# Binding a strand edge on a bacterial META domain protein

The site on this bacterial META domain protein posed a problem of shape and hydrogen bonding. Several glycines left its strands with little side-chain relief, greasy patches lay among polar groups, and one strand offered backbone for pairing. A binder had to cover this surface while satisfying the polar atoms it shielded from water.

Target sequence: MRWMATLLMVCALATGCESDKDNGGGGKLVGTKWRLQAWSASSLDPTRFNITAEFGDAQISGTAAVNLYGGPYTASDGNFSVGDLYITQMAGSEAAMRAEAIYMDLLGQARHYEVTGTTLTLRNASHQTTLVFRSTGQKIPEF

Starting 65-residue minibinder: MIRIDLRGLSREEAIRKVRRAMEEVRREARRIGERTARMVVNFRDMVLDRIREEGAEKMVIRIPL

Predicted complex (target, then binder):
Amino acid sequence: MRWMATLLMVCALATGCESDKDNGGGGKLVGTKWRLQAWSASSLDPTRFNITAEFGDAQISGTAAVNLYGGPYTASDGNFSVGDLYITQMAGSEAAMRAEAIYMDLLGQARHYEVTGTTLTLRNASHQTTLVFRSTGQKIPEF
Amino acid sequence: MIRIDLRGLSREEAIRKVRRAMEEVRREARRIGERTARMVVNFRDMVLDRIREEGAEKMVIRIPL
């Protein structure tokens, strides 16, 4: 599977010129809502699926293409991880089930995060970008 | 690990089973802490909303507690 094509879509959507305060140290996740735009593991276009992440006080939740998921996360100083996740187990199309499996695997591998403007980037332990989301909840003021 | 099987249930039966089963899960989660119990409640509400909108046809729920 080729992740480079997915990353190219993210680069094309990286119009985060509104975010000029990128510190690389993470940013705020609590109260934010996101939709997946790109990933590293497949040429399948993740924007075709309803893949979302919403961050509460200590929980991540959302839809992983087919199923609902939720569970604990930690995020501090650019470090990130998810704990054991609750998930439903409904059947969907083969493409949606594959997209769900890809997403859940990459989410479980995530160890670093960065919020830059309206973009959330998750990276694995080797600092390789694996998931890129676009904000759906609030515009983050530049001021 | 807790498994809540909704297959073959009507929408109304599934809602009742989720509420009852997730209350047991919530009580166990409270032994860990209030934060864990709140996560269970939030996930219960997400599942209930999905069932109300789309039904519970072949849904099974897996909880790692």
């Amino acid at each position: 599977m080729r992740w480079m094509a997915t990353l190219l879509m993210v680069c094309a959507l990286a119009t985060g010129c509104e975010s000029d305060k990128d510190n690389g140290g993470g940013g705020k996740l609590v109260g934010t809502k996101w939709r997946l735009q790109a990933w590293s593991a497949s040429s399948l276009d993740p924007t075709r699926f309803n893949i979302t992440a919403e961050f509460g006080d200590a929980q991540i939740s959302g839809t992983a293409a087919v199923n609902l998921y939720g569970g604990p996360y930690t995020a501090s100083d650019g470090n990130f991880s998810v704990g054991d996740l609750y998930i439903t187990q409904m059947a969907g199309s083969e493409a949606a089930m594959r997209a769900e499996a890809i997403y859940m695997d990459l989410l479980g591998q995530a160890r670093h995060y960065e919020v830059t403007g309206t973009t959330l980037t998750l990276r694995n332990a080797s600092h390789q970008t694996t998931l890129v989301f676009r904000s759906t909840g609030q515009k983050i003021p530049e001021f | 690990m807790i498994r809540i099987d909704l297959r073959g249930l009507s929408r109304e039966e599934a809602i009742r089973k989720v509420r009852r089963a997730m209350e047991e899960v919530r009580r166990e989660a409270r032994r860990i802490g209030e934060r864990t119990a709140r996560m269970v409640v939030n996930f219960r509400d997400m599942v209930l909303d999905r069932i109300r909108e789309e039904g519970a046809e072949k849904m099974v729920i897996r909880i790692p507690l």

All structures and binding changes here came from computation, and none was measured.

In the starting model, the binder's second helix lay across the target's strands, while its second strand paired with target Ile87 and Gln89. Each round made one or two swaps in the incumbent, the best design so far, and was compared with it.

## The helix face and the loop beside it

Round 1 changed binder Val40 to Gln and Met59 to Phe, and the variant was predicted to hold the target far less firmly. Val40 had rested on target Tyr86, and Met59, in a loop, on target Thr88 and Met90. The variant could not be placed reliably, so its contacts were unknown. A polar amide or a rigid ring could each have disturbed the packing, but their effects were inseparable.

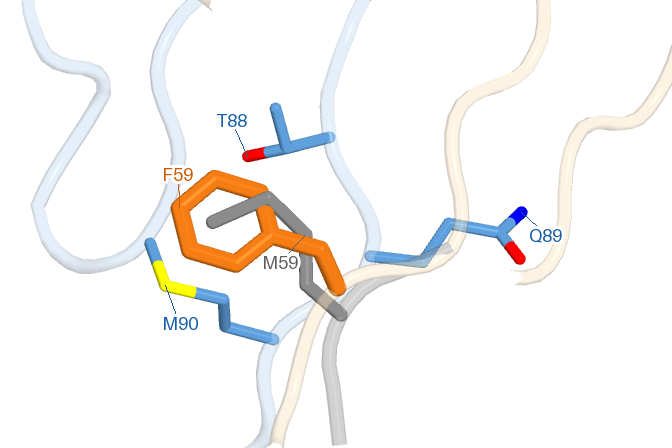
Met59 to Phe near target Thr88, Gln89 and Met90, with the old side chain gray, the new one orange and target residues blue. Dashes in these pictures mark polar contacts in a single prediction; only those that persist from model to model count as bonds in the text.

In round 2, Arg50 to Lys with Ile61 to Leu pushed predicted binding downward. Arg50 had lain against target Leu68 and Met90, whereas Ile61 only grazed target Ile87 and Thr88. Lysine kept the charge without the flat guanidinium group, and leucine generally suits strands less well than isoleucine. No dependable complex emerged, and neither swap could be singled out.

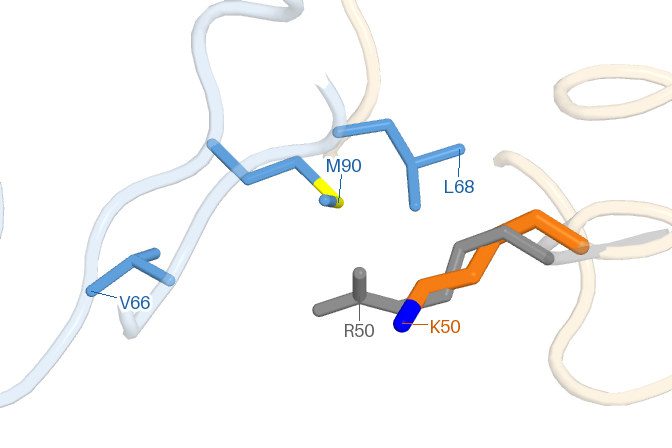
Arg50 to Lys near target Val66, Leu68 and Met90.

Round 3 tried Phe43 to Trp, and the computed change in binding was a decrease. Phe43 had occupied the middle of the site, against target Leu68, Tyr69, Gly70, Tyr86 and Ile87. Glycine leaves room for a ring to approach the backbone, but the larger indole may not have fitted. Its placement remained uncertain.

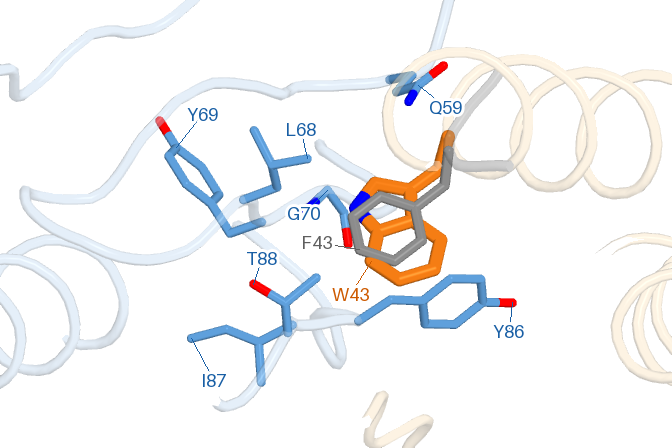
Phe43 to Trp among target Leu68, Tyr69, Gly70, Tyr86 and Ile87.

Round 4's swap, Met59 to Arg, was expected to bind far worse than the incumbent. No trustworthy arrangement was found, but a charged group was plausibly a poor substitute for methionine against target Thr88 and Met90.

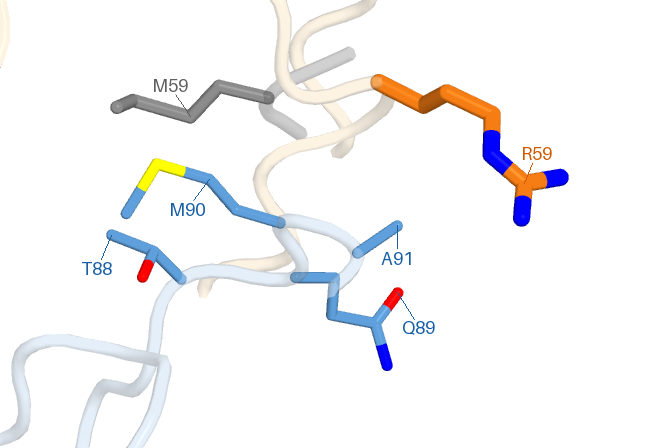
Met59 to Arg near target Thr88, Gln89, Met90 and Ala91.

Round 5 changed Met39 to Tyr, and all told the variant bound more weakly in the prediction. Met39 had fitted against target Gln59, Gly71 and Pro72. A stiff ring perhaps could not follow that surface as methionine did, though the model was too uncertain to show this.

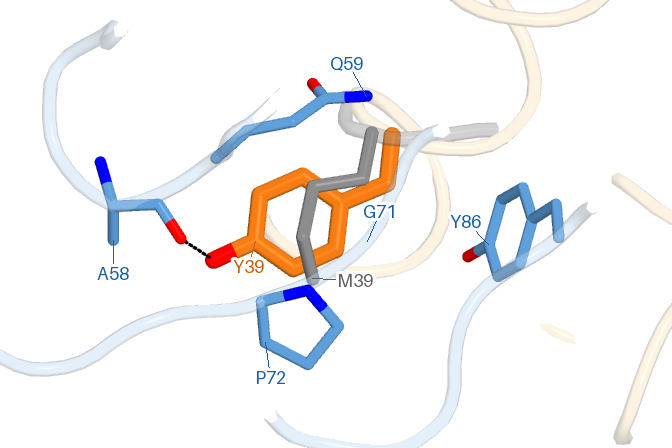
Met39 to Tyr near target Ala58, Gln59, Gly71 and Pro72.

As a result of Phe43 to Met in round 6, much predicted affinity was lost. Methionine remained hydrophobic but lacked the flat face that had covered target Leu68 through Gly70, and the variant had no clear binding position. Together with tryptophan, this suggested a spot that favored a ring of phenylalanine's size.

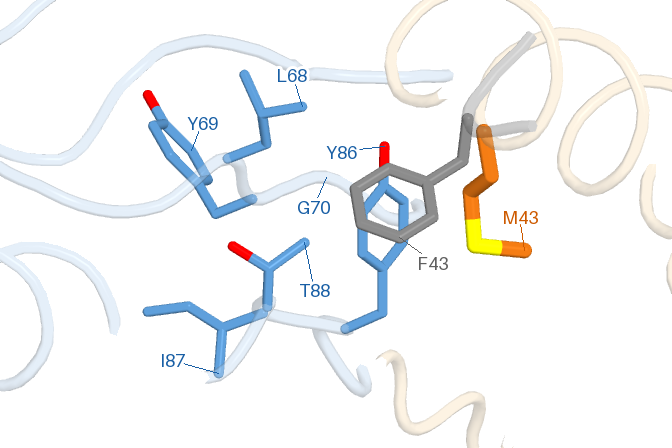
Phe43 to Met among target Leu68, Gly70, Tyr86 and Ile87.

With Arg50 to Leu in round 7, the modelled binder held the target less firmly. The complex was too uncertain to inspect. Although target Leu68 and Met90 were greasy neighbors, hydrophobicity alone seemed insufficient, and arginine's reach or polar tip may have mattered.

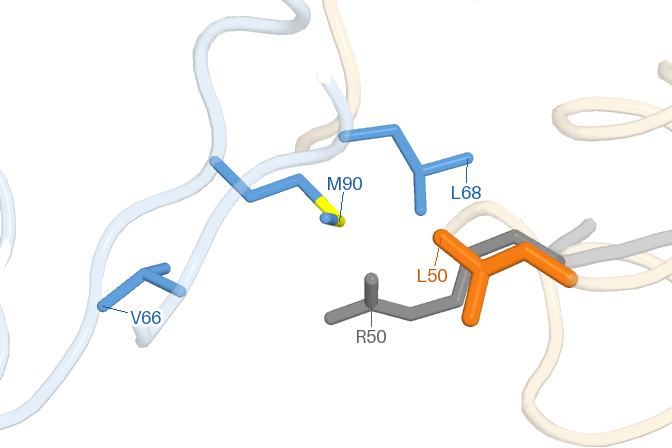
Arg50 to Leu near target Val66, Leu68 and Met90.

In round 8, Met59 to Ile pushed predicted binding down, again without a reliable placement. The penalty was smaller than with arginine, consistent with a nonpolar contact at target Thr88 and Met90 that also needed methionine's length and flexibility. The starting design remained the incumbent.

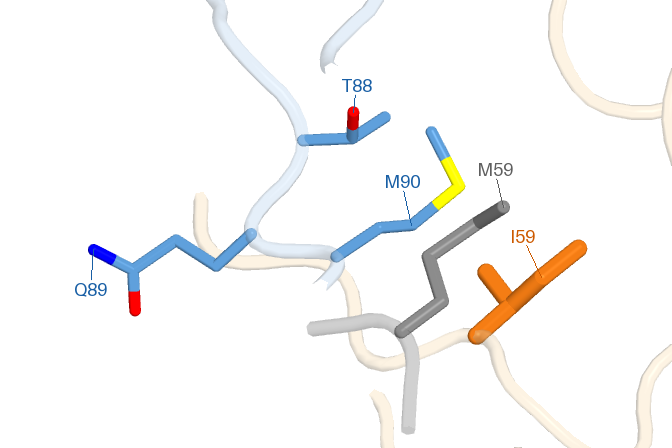
Met59 to Ile near target Thr88, Gln89 and Met90.

## The helix flanks, the paired strand and its loop

Round 9 changed Glu53 to Arg, and the computed change in binding was an increase. Neither side chain at this helix position touched the target consistently, so contacts did not explain the gain. The charge reversal may have acted through long-range electrostatics or within the binder. Arg53 was carried forward.

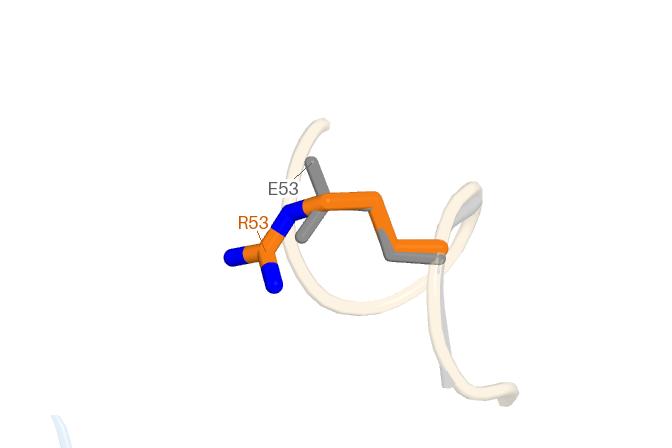
Glu53 to Arg, with the old binder laid onto the new pose and no target residue close enough to draw.

Round 10's swap, Arg62 to Thr, was expected to bind worse than the incumbent. Arg62 had formed a backbone hydrogen bond with target Ile87 and leaned on both Ile87 and Gln89. Thr62 made a hydrogen bond to Gln89 but lost the backbone bond and the packing, apparently a poor exchange.

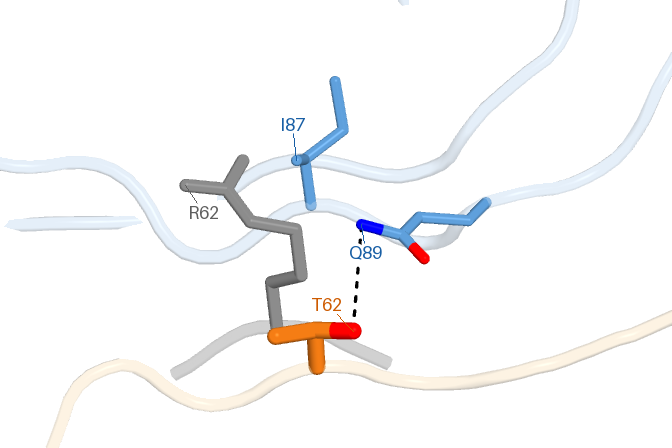
Arg62 to Thr beside target Ile87 and Gln89.

Round 11 tried Arg38 to Leu, and the variant was predicted to bind more weakly. In the incumbent, this helix arginine had formed a salt bridge with target Asp57. Leucine made no lasting contact, so the missing charge pair was the likely cause.

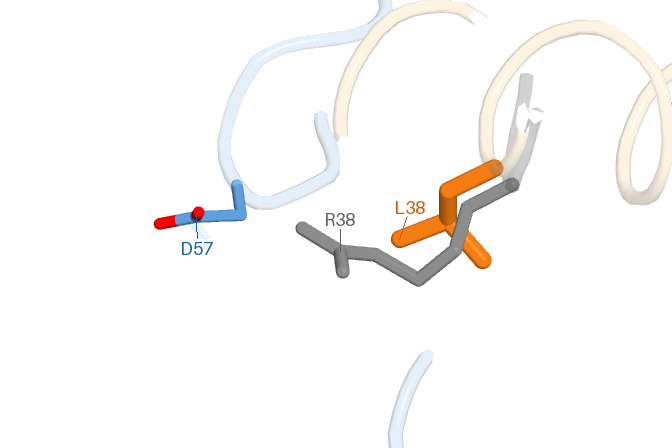
Arg38 to Leu near target Asp57.

Through Arg62 to Ile in round 12, predicted affinity was gained. Isoleucine kept the backbone bond to target Ile87 and the packing against Ile87 and Gln89. With the same partners, the benefit may have come from a strand-favoring, nonpolar side chain. Threonine is also beta-branched, so branching alone was evidently not enough. Ile62 joined the incumbent.

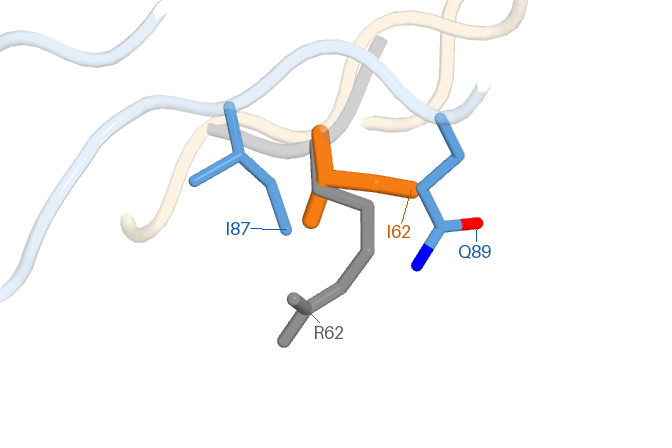
Arg62 to Ile beside target Ile87 and Gln89.

With Asn42 to Leu in round 13, the modelled binder held the target about as firmly. Asn42 had both hydrogen-bonded to target Gln59 and rested against it. Leucine kept only the packing, while binder Arg35 picked up a contact with target Ala58. The hydrogen bond thus looked replaceable, but the incumbent kept Asn42.

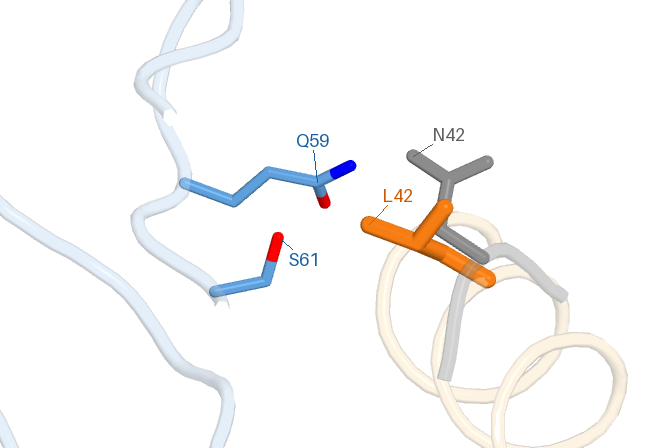
Asn42 to Leu near target Gln59 and Ser61.

In round 14, Met59 to Ala pushed predicted binding sharply downward. No convincing complex formed, and a lone methyl group presumably could not reach across target Thr88 and Met90. Charged, branched and small replacements had now each fared worse than methionine.

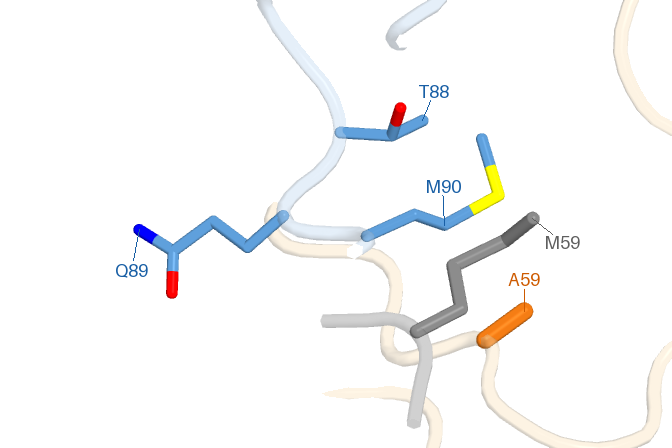
Met59 to Ala near target Thr88, Gln89 and Met90.

## The loop-to-strand junction and the helix rim

Round 15 combined binder Glu57 to His with Val60 to Ile, and computed binding increased. Glu57, in the loop, had made no persistent contact, whereas histidine brushed target Met90. Ile60 kept valine's backbone hydrogen bond with target Gln89, and binder Arg35 came to rest on target Ala58. These small differences could not assign the gain to either swap, and both were carried forward.

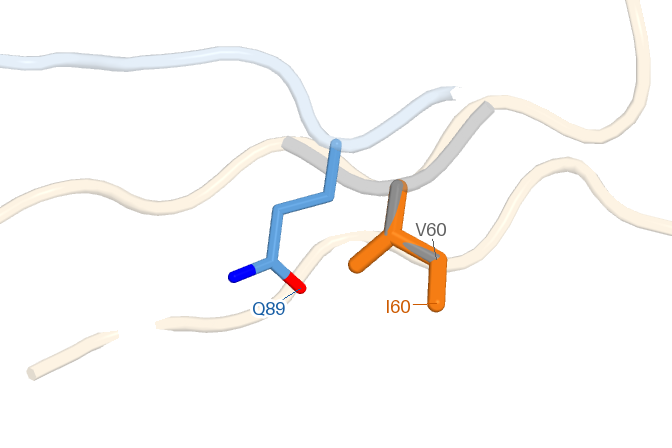
Val60 to Ile beside target Gln89.

Round 16 paired Lys58 to Pro with Ile62 to Arg, and the variant was expected to bind far worse than the incumbent. Binder Lys58 had only skimmed target Gln89, and proline skimmed Gln89 and Met90. Arg62 kept the backbone bond to target Ile87 and the contact with Gln89, but no longer packed against Ile87. Undoing round 12 probably contributed, and proline may have strained the loop, but their shares were unknown.

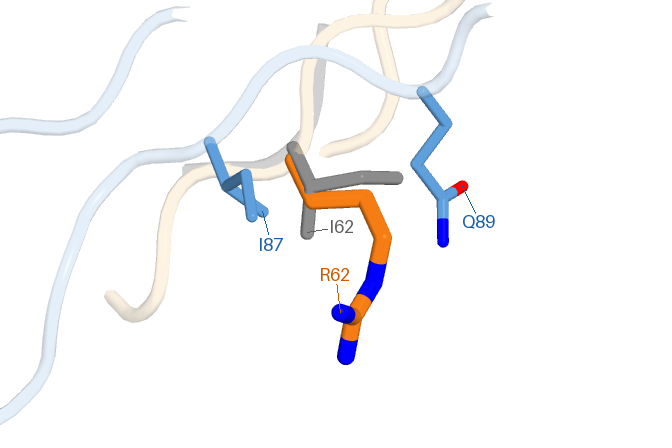
Ile62 to Arg beside target Ile87 and Gln89.

Round 17 changed Arg35 to Glu, and all told the variant bound more strongly in the prediction. Both side chains rested on target Ala58, and binder Phe43 gained a contact with target Thr88. A small shift in the helix's seating was possible, but the contacts did not show why reversing the charge helped. Glu35 was kept.

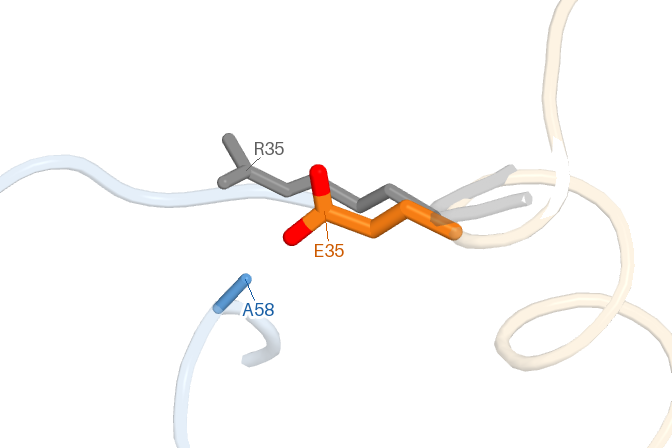
Arg35 to Glu beside target Ala58.

## The whole interface

The best design was that of round 17, carrying Arg35 to Glu, Glu53 to Arg, Glu57 to His, Val60 to Ile and Arg62 to Ile. It was predicted to bind far better than the start, with a confidently modelled interface.

Final sequence: MIRIDLRGLSREEAIRKVRRAMEEVRREARRIGEETARMVVNFRDMVLDRIRREGAHKMIIIIPL

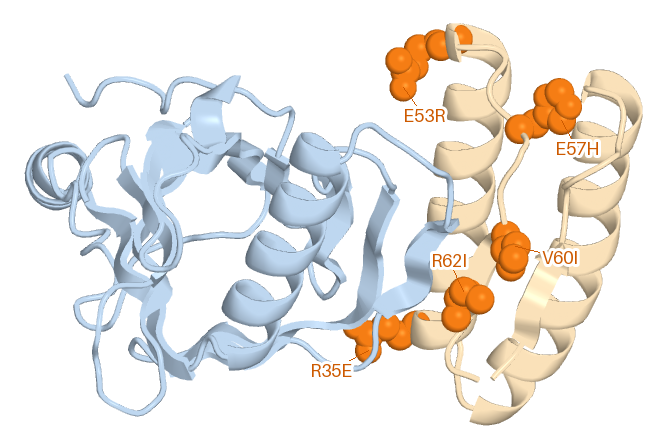
The final complex, with the target pale blue, the binder pale orange and side chains that differ from the start as orange spheres.

The predictions favored a binder with Phe43 over target Leu68 through Gly70 and against Tyr86 through Thr88, flexible Met39 at target Gln59 and Pro72, and long, nonpolar Met59 on target Thr88 and Met90. Binder Arg50 was preferred to leucine, and in the final model it both packed on target Leu68 and Met90 and hydrogen-bonded to the backbone of Val66. Binder Val40, Met46, Ile63 and Pro64 added nonpolar cover, though none was tested alone.

Along the strand, the models favored backbone pairing from binder positions 60 and 62 to target Gln89 and Ile87, with isoleucine at 62. Around the edges they preferred Glu35, Arg38 and Arg53, and accepted asparagine or leucine at 42. They argued against tryptophan or methionine at 43, tyrosine at 39, leucine at 38, threonine at 62, and a charged, branched or tiny side chain at 59.